An arginine in a loop of the target, a carboxypeptidase regulatory-like domain-containing protein from Corallococcus, offers its charged side chain to an antibody Fv. Much of the surface around it consists of valines, alanines, prolines and leucines.

Target sequence: MTRPVRERVRTRLSVAIQVVGAVSGRVLTSRVGFLFPDPEQHWEPRLTSDGYHVFVGIPVGNHVVRITAPAHQPLDTAFTVPESPDDSNAVLTFALQPLPLPAIR

Starting Fv: VH: QVQLKESGPGLVAPSQSLSITCTVSGFSLTKYTISWIRQPPGKGLEWLGVILGIGKTNYNSAFLSRLSISKDNSKSQVFLKMNSLQTDDTAIYYCVRDTTYYSDVWGAGTTVTVSS VL: DVLMTQTPLSLPVSLGDQASISCRSSQSFNYEGVDIDVEWYLQKPGQSPQLLIYKTSNRFSGVPDRFSGSGSGTDFTLKINRVEAEDLGLYYCFQALYNPATFGGGTKLEIK

In silico complex, binder last:
């Protein structure tokens, strides 16, 4: 008596994140960092040609993240991975402020 | 064909308000940022502000008190409103499509003259 | 505001000459891996501006390879290897990292 073999591994799409500069809305793609609180959580995105960081395998639910990019202030923010991801609930945009200009005396 | 076309009042009296409509075709306003840029006669280009695809706005701080940008995605229209016009607001006004890294398509511009 | 200073203000040339236009910013773009730095635009007589170069050195689609951009930090350059009549007009550098986004004052490329 044999049971059907279940699929060994399933890839789960979670969210697509676009990171933009807050001034002009231009997309940030070079050296964009995503830092999660648990150092054992090493979710690495794939960057698409139109500037989305696509994550696979983040569990359903709420998450916090620090987003970094050159010349920009870090952003501490949160997002939700939906149970059934689609274009309406799993495509997110975050805007980073530029590093401040030096104060003028 | 990606196109942007500005339609404005032409001549406006000082202290009045400016309203310009940018009508776009060939792309969705939900996916692209629209910039507003002006050029006074014989002078350089001046950035006024943007409206992102998601609807967020960002303004040049010099105009913050009197400038407003809005849009109607379903009509493919972006609106510029500027209050309290003065003669030095005379310029060609452009709406511009911004993509991932640059401003790739410019409208032909509409001339606004502020004169008594 | 980030000031973008272009030199020269007027650049008279003969057709076929090499032309070089300088843009200096009041703030450095010398961050490793920065995405938003300097763009170059050409405004031909009677026309709206058109994109030439983005991210310092990348030619926009359809821009001839006689145009090249370079630079880092505060100093940026646009070069035209062999000037043609269609290249005449006003050249502007541009930054969109800091509010307000700012254009340089312009350089008029014109016949000697």
């Amino acid at each position: 008596m044999t049971r059907p073999v279940r699929e060994r591994v399933r890839t789960r799409l979670s969210v697509a994140i676009q990171v933009v500069g807050a001034v002009s809305g231009r997309v940030l793609t070079s050296r964009v960092g995503f830092l999660f609180p648990d150092p054992e959580q090493h979710w690495e995105p794939r960057l698409t040609s139109d500037g989305y960081h696509v994550f696979v395998g983040i569990p359903v639910g709420n998450h916090v993240v620090r987003i970094t990019a050159p010349a920009h202030q870090p952003l501490d923010t949160a997002f939700t991975v939906p149970e059934s991801p689609d274009d309406s609930n799993a495509v997110l945009t975050f805007a980073l402020q530029p590093l401040p200009l030096p104060a003028i005396r | 064909q990606v196109q942007l076309k500005e339609s404005g009042p032409g001549l406006v009296a000082p202290s009045q308000s400016l309203s310009i409509t940018c009508t776009v075709s060939g792309f969705s306003l939900t996916k692209y940022t629209i910039s507003w840029i002006r050029q006074p006669p014989g002078k350089g280009l001046e950035w006024l502000g943007v409206i992102l695809g998601i609807g967020k706005t960002n303004y040049n701080s010099a105009f913050l008190s009197r400038l407003s940008i809005s849009k109607d995605n379903s009509k493919s229209q972006v609106f510029l409103k500027m209050n309290s016009l003065q003669t030095d607001d005379t310029a060609i006004y452009y709406c511009v499509r911004d993509t991932t890294y640059y401003s790739d398509v410019w409208g032909a511009g509409t001339t606004v003259t502020v004169s008594s | 505001d980030v000031l973008m200073t272009q030199t020269p203000l007027s650049l008279p040339v003969s057709l076929g000459d090499q032309a070089s236009i300088s843009c200096r910013s009041s703030q450095s773009f010398n961050y490793e891996g920065v995405d938003i730095d300097v763009e170059w635009y050409l405004q031909k007589p009677g026309q709206s501006p058109q994109l030439l170069i983005y991210k310092t050195s990348n030619r926009f689609s359809g821009v001839p390879d006689r145009f090249s951009g370079s630079g880092s930090g505060t100093d940026f350059t646009l070069k035209i290897n062999r000037v043609e009549a269609e290249d005449l007009g006003l050249y502007y550098c541009f930054q969109a990292l800091y509010n307000p986004a700012t254009f340089g004052g312009g350089t008029k490329l014109e016949i000697k």

Numbering runs sequentially along each chain, not by an antibody scheme. Nothing here is measured: every structure and outcome is a computer prediction.

At the start, that arginine, target R26, forms salt bridges with heavy-chain D98 and light-chain E39 and a hydrogen bond with heavy-chain S103. Each candidate is made from and compared with the reference, the best design so far.

## Candidate 1

Q: What does I to Y at light-chain position 36 do?

A: The modelled interface improves, and this becomes the reference. The isoleucine in CDR-L1 has no steady contact, whereas tyrosine hydrogen-bonds to the backbone of target P70 and packs against P70, A71 and H72. A long ring with a polar tip probably suits this loop, outweighing a few contacts lost elsewhere at target V23 and H72.

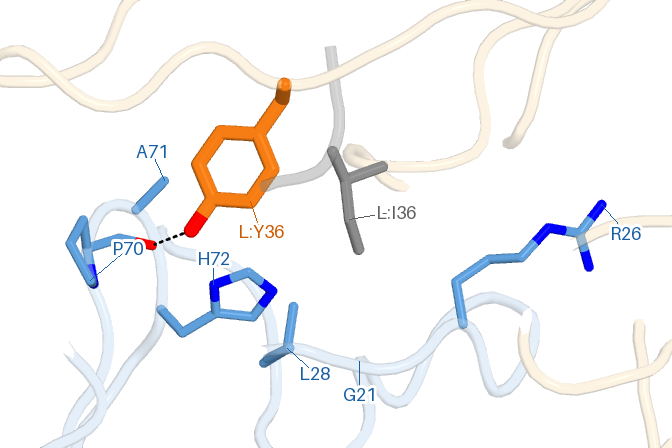
Light-chain I to Y at position 36 near target P70, A71 and H72, with the old side chain gray, the new one orange and the target blue. Throughout, dashed lines are the polar contacts of just the one model drawn; a bond that most other predictions lack is treated as absent in the text.

## Candidate 2

Q: What follows from heavy-chain T to Y at position 33 and Y to T at 101, with light-chain N to K at 99?

A: The candidate ranks far lower, with no reliable pose. In the reference, heavy-chain Y101 rests on target V27, while the other two positions only graze the target. Larger residues there may crowd the interface, but no single replacement can be blamed.

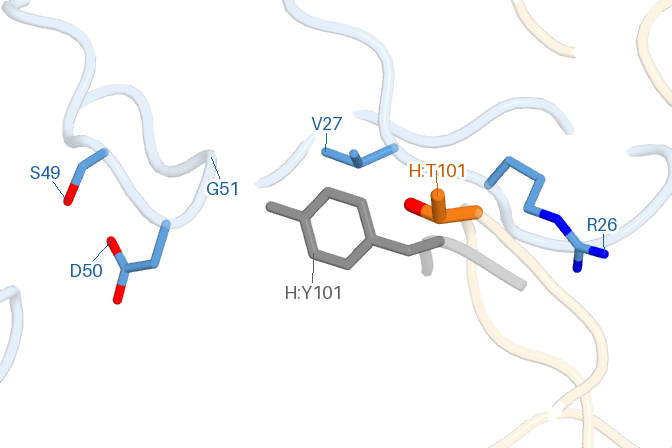
Heavy-chain Y to T at position 101, overlaid on the reference pose near target R26, V27 and D50.

## Candidate 3

Q: How does T to Y at heavy-chain position 100 fare?

A: Predicted affinity decreases. This CDR-H3 residue keeps its backbone hydrogen bond and packing with target V27, and the ring also reaches Q18. The added contact leaves the decline unexplained.

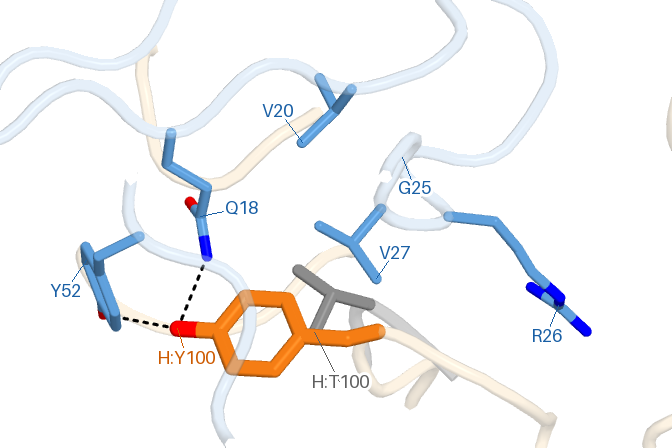
Heavy-chain T to Y at position 100 beside target Q18 and V27.

## Candidate 4

Q: What about V to R at light-chain position 34?

A: The modelled interface deteriorates sharply, and the Fv cannot be placed with confidence. The valine packs against target S30, R31 and P70. A long, positive side chain probably fits poorly there and may be repelled by R31.

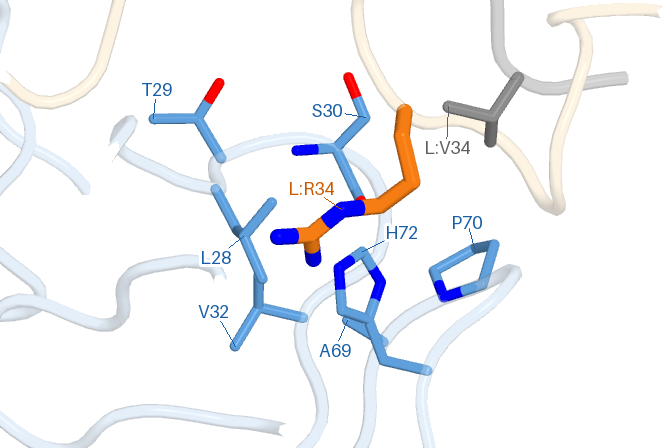
Light-chain V to R at position 34, overlaid on the reference pose near target S30 and P70.

## Candidate 5

Q: What comes of heavy-chain N to F at position 58 and S to W at 103, with light-chain G to W at 33 and V to Y at 34?

A: This ranks much lower and yields no dependable pose. Heavy-chain N58 and S103 hydrogen-bond to the target's A22 backbone and R26 respectively, and both light-chain residues lie by target R31. Four large rings plausibly overfill these spaces, though their effects cannot be separated.

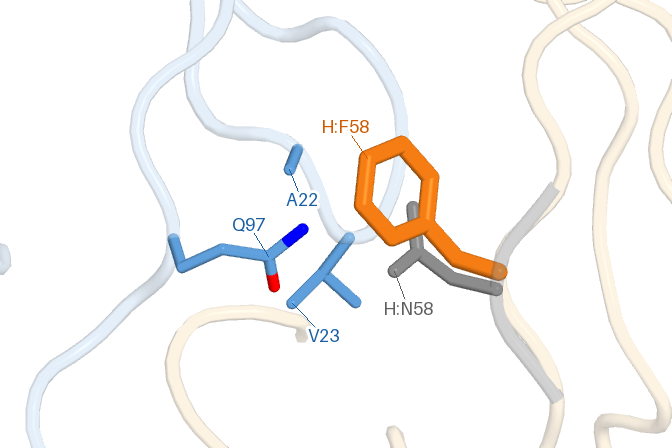
Heavy-chain N to F at position 58, overlaid on the reference pose near target A22, V23 and Q97.

## Candidate 6

Q: What happens with heavy-chain D to T at position 98 and T to R at 100, plus light-chain Y to W at 31 and Y to L at 36?

A: Predicted affinity is about unchanged, so the reference stays. Heavy-chain T98 trades the salt bridge to target R26 for packing, and R100 adds contact with target D50. Light-chain W31 covers the same residues as the tyrosine, but L36 loses the hydrogen bond and keeps only target A71. Gains and losses may cancel.

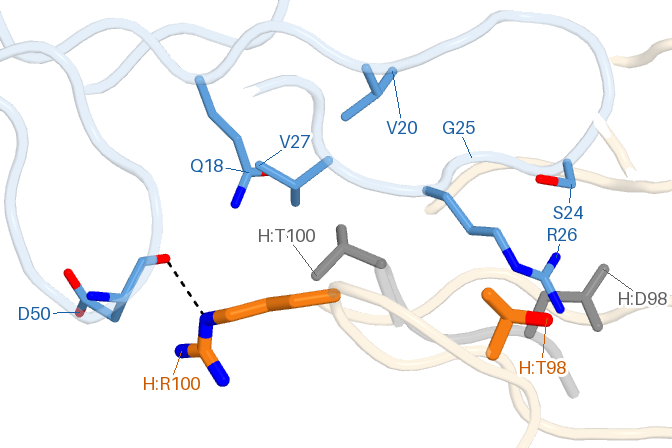
Heavy-chain T to R at position 100 and D to T at 98, with target R26, V27 and D50.

## Candidate 7

Q: How about heavy-chain T to L at position 33, L to K at 52 and S to N at 103, with light-chain G to N at 33?

A: The ranking falls steeply, and no trustworthy pose emerges. Heavy-chain T33 and L52 skim target S24 and G25, light-chain G33 skims R31, and heavy-chain S103 bonds to R26. Light contact need not mean spare room, although the cause is not isolated.

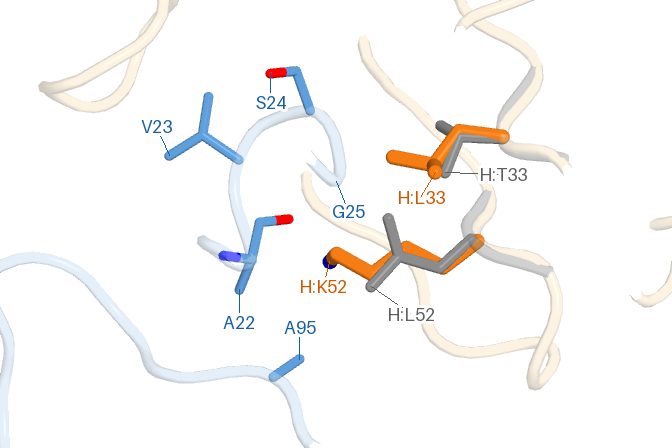
Heavy-chain L to K at position 52 and T to L at 33, overlaid on the reference pose near target A22, S24 and G25.

## Candidate 8

Q: What is the effect of E to G at light-chain position 32?

A: The modelled interaction gets much weaker. The glutamate makes a backbone hydrogen bond with target R31, which glycine hardly touches. Glycine may loosen CDR-L1, and it also removes a negative charge beside that arginine.

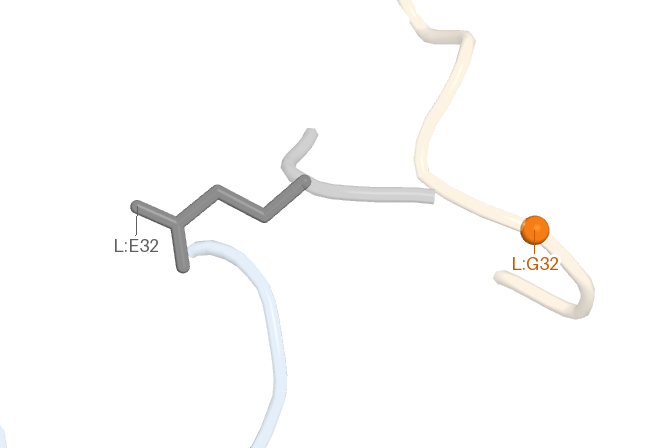
Light-chain E to G at position 32, with the old binder overlaid on the new pose and no target residue near enough to draw.

## Candidate 9

Q: Where does L to Y at light-chain position 97 lead?

A: The candidate ranks lower. The CDR-L3 leucine lightly touches target V23, A71, H72 and P98, whereas tyrosine packs against R26 and L28. Other contacts form at target S24 and R26, but light-chain Y36 loses A71, suggesting that the ring disturbs its neighbour's fit.

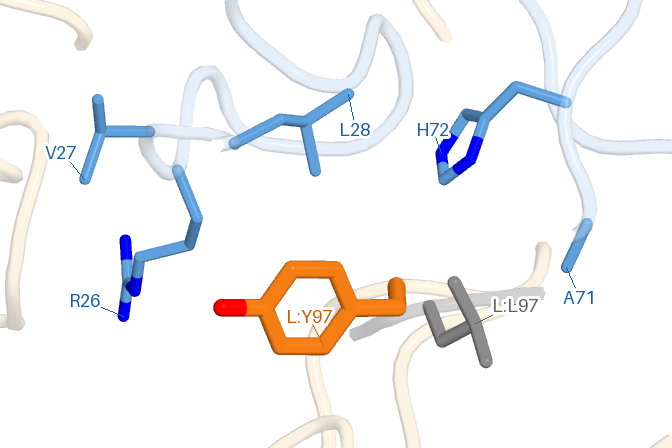
Light-chain L to Y at position 97 among target R26, L28, A71 and H72.

## Candidate 10

Q: What results from heavy-chain L to W at position 52 and D to G at 98, with light-chain Y to K at 31?

A: The modelled interface deteriorates badly, leaving the pose uncertain. The replacements add bulk near target G25, remove a salt bridge to R26 and take a ring off P70, A71 and L99. Any of these could contribute.

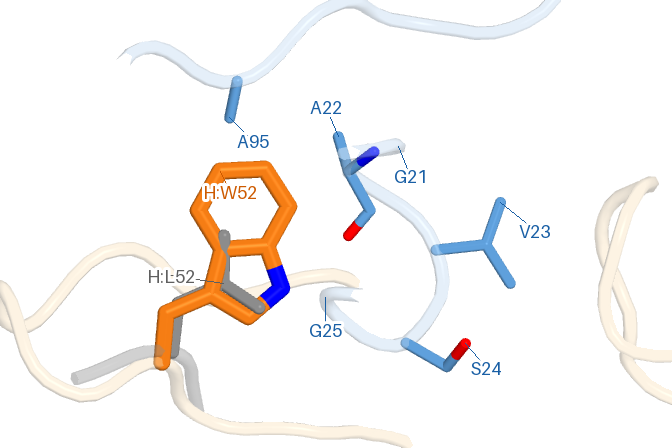
Heavy-chain L to W at position 52, overlaid on the reference pose near target A22, S24 and G25.

## Candidate 11

Q: What does Y to H at heavy-chain position 102 bring?

A: Predicted affinity increases, making this the reference. Both rings merely brush target R26, so the contacts do not explain the gain.

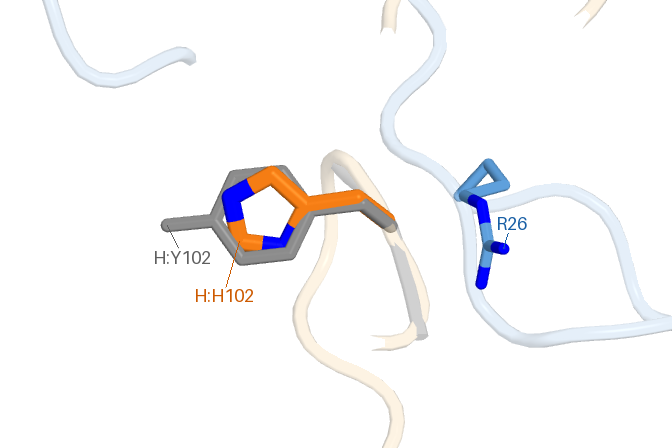
Heavy-chain Y to H at position 102 beside target R26.

## Candidate 12

Q: How do heavy-chain N to S at position 58 and T to P at 100 fare with light-chain Y to F at 98?

A: The modelled interaction gets stronger, and all three carry forward. Heavy-chain S58 keeps the hydrogen bond to the target's A22 backbone but loses one to Q97. Heavy-chain P100 retains the backbone bond to target V27, and light-chain F98 still packs on target L101. Light-chain E32 and L97 gain packing on target P70 and A71 respectively, perhaps reflecting a better overall seating.

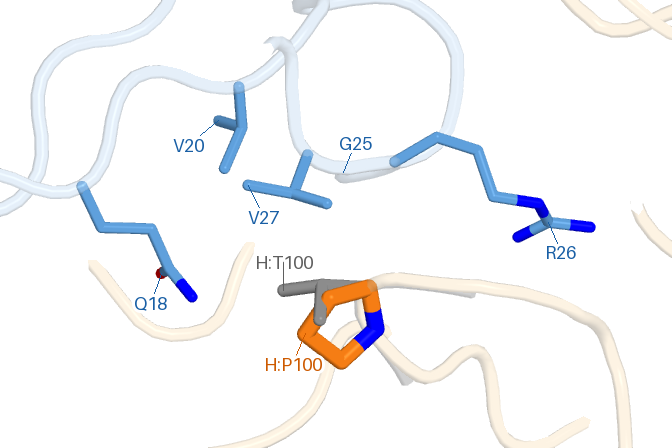
Heavy-chain T to P at position 100 near target R26 and V27.

## Candidate 13

Q: What about four heavy-chain replacements: T to S at position 33, D to V at 98, P to L at 100 and Y to T at 101?

A: The candidate ranks higher and becomes the reference. Heavy-chain L100 packs on target Q18 as well as V27, and S33 only skims target G25. V98 gives up the salt bridge to target R26, while T101 loses contacts with target V27 and D50. Packing grows elsewhere at target V23 and S24, so the Fv may settle closer to that loop, but the credit belongs to the set.

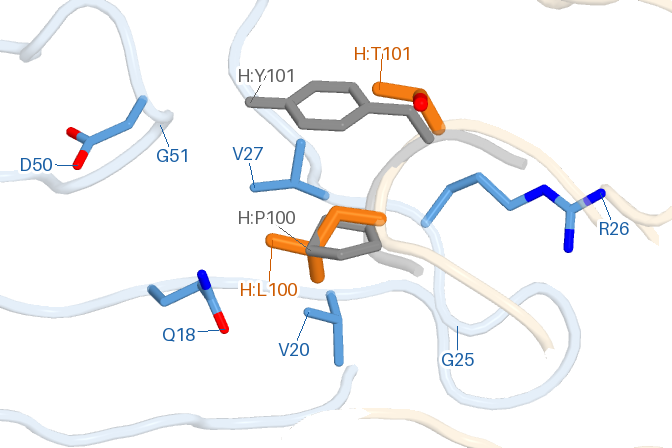
Heavy-chain P to L at position 100 and Y to T at 101, with target Q18, V27 and D50.

## Candidate 14

Q: What follows from heavy-chain T to I at position 57, L to N at 100 and H to Y at 102, with light-chain N to E at 99?

A: The ranking hardly moves, and the reference stands. Heavy-chain N100 swaps packing for a hydrogen bond to target Q18 and keeps the V27 backbone bond. Contacts at the other three positions are unchanged. Opposing effects may be hidden, since this undoes the earlier gain at heavy-chain position 102.

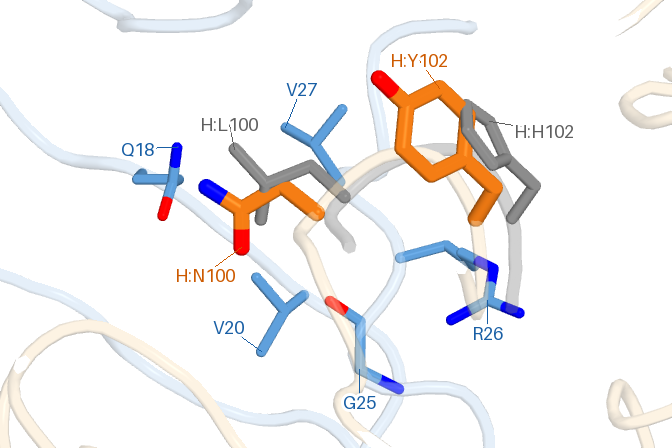
Heavy-chain L to N at position 100 and H to Y at 102, near target Q18, R26 and V27.

## Candidate 15

Q: What does A to T at light-chain position 96 do?

A: The modelled interaction stays about as strong, and alanine is kept. Both residues pack on target S24, so the extra bulk seems tolerated without adding anything.

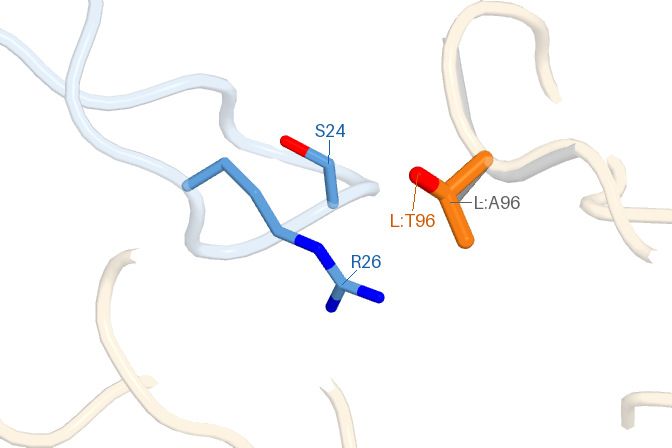
Light-chain A to T at position 96 beside target S24 and R26.

## Candidate 16

Q: What comes of heavy-chain L to E at position 100, with light-chain F to L at 98 and N to L at 99?

A: Predicted affinity decreases greatly. Heavy-chain E100 holds target V27 but loses Q18, while the light-chain leucines still touch target L101 and V23. Contacts appear at target S24, G25 and R26, but CDR-L1 loses some packing on P70 and R31. Charge repulsion from target D50 or the smaller residue on L101 could contribute.

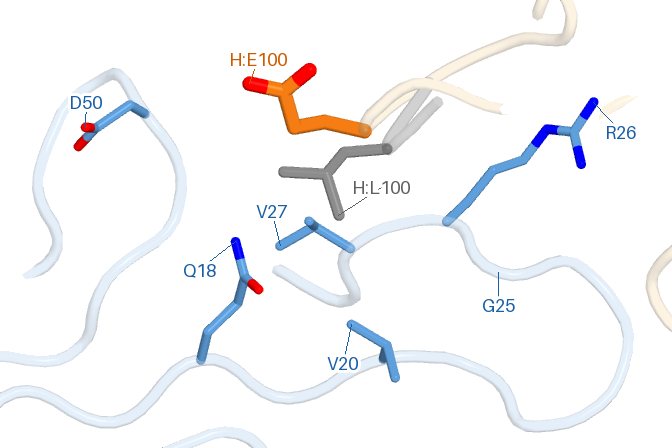
Heavy-chain L to E at position 100 near target Q18, V27 and D50.

## Candidate 17

Q: How does S to G at heavy-chain position 33 fare?

A: The modelled interface is essentially level, and serine stays. A faint touch on target G25 disappears, while heavy-chain T99 gains a backbone hydrogen bond with target R26. The serine side chain appears to matter little.

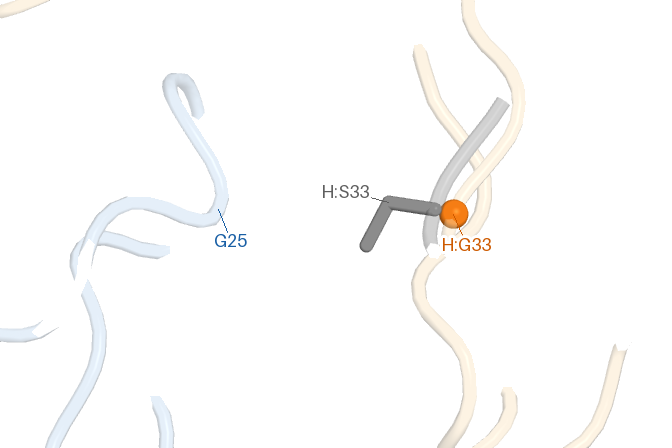
Heavy-chain S to G at position 33 beside target G25.

## What the predictions favor

The best design is candidate 13, which ranks far higher than the start and has a confidently predicted interface. It carries heavy-chain S33, S58, V98, L100, T101 and H102, and light-chain Y36 and F98.

Final Fv: VH: QVQLKESGPGLVAPSQSLSITCTVSGFSLTKYSISWIRQPPGKGLEWLGVILGIGKTSYNSAFLSRLSISKDNSKSQVFLKMNSLQTDDTAIYYCVRVTLTHSDVWGAGTTVTVSS VL: DVLMTQTPLSLPVSLGDQASISCRSSQSFNYEGVDYDVEWYLQKPGQSPQLLIYKTSNRFSGVPDRFSGSGSGTDFTLKINRVEAEDLGLYYCFQALFNPATFGGGTKLEIK

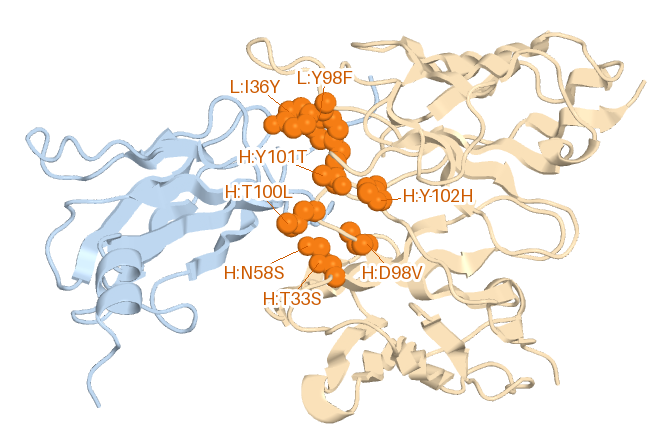
The final complex, with the target pale blue, the binder pale orange and side chains that differ from the start as orange spheres.

The predictions favor a CDR-L1 fitted to target R31 and P70 to H72, with a ring at light-chain position 31, glutamate at 32, compact valine at 34 and hydrogen-bonding tyrosine at 36. Light-chain F98 covers target L101, and a small polar residue at heavy-chain position 58 bonds to the target's A22 backbone.

Target R26 keeps light-chain E39 and heavy-chain S103 as partners, while its salt bridge to heavy-chain position 98 can be given up alongside other replacements. Heavy-chain position 100 holds target V27 through the backbone and accepts several side chains, with leucine in the best design. Histidine is preferred to tyrosine at heavy-chain position 102.

The predictions argue against glycine at light-chain position 32, arginine at 34, and tyrosine at light-chain position 97 or heavy-chain position 100. Larger residues at heavy-chain positions 33, 52 and 103 are also suspect, though they appear only in combinations.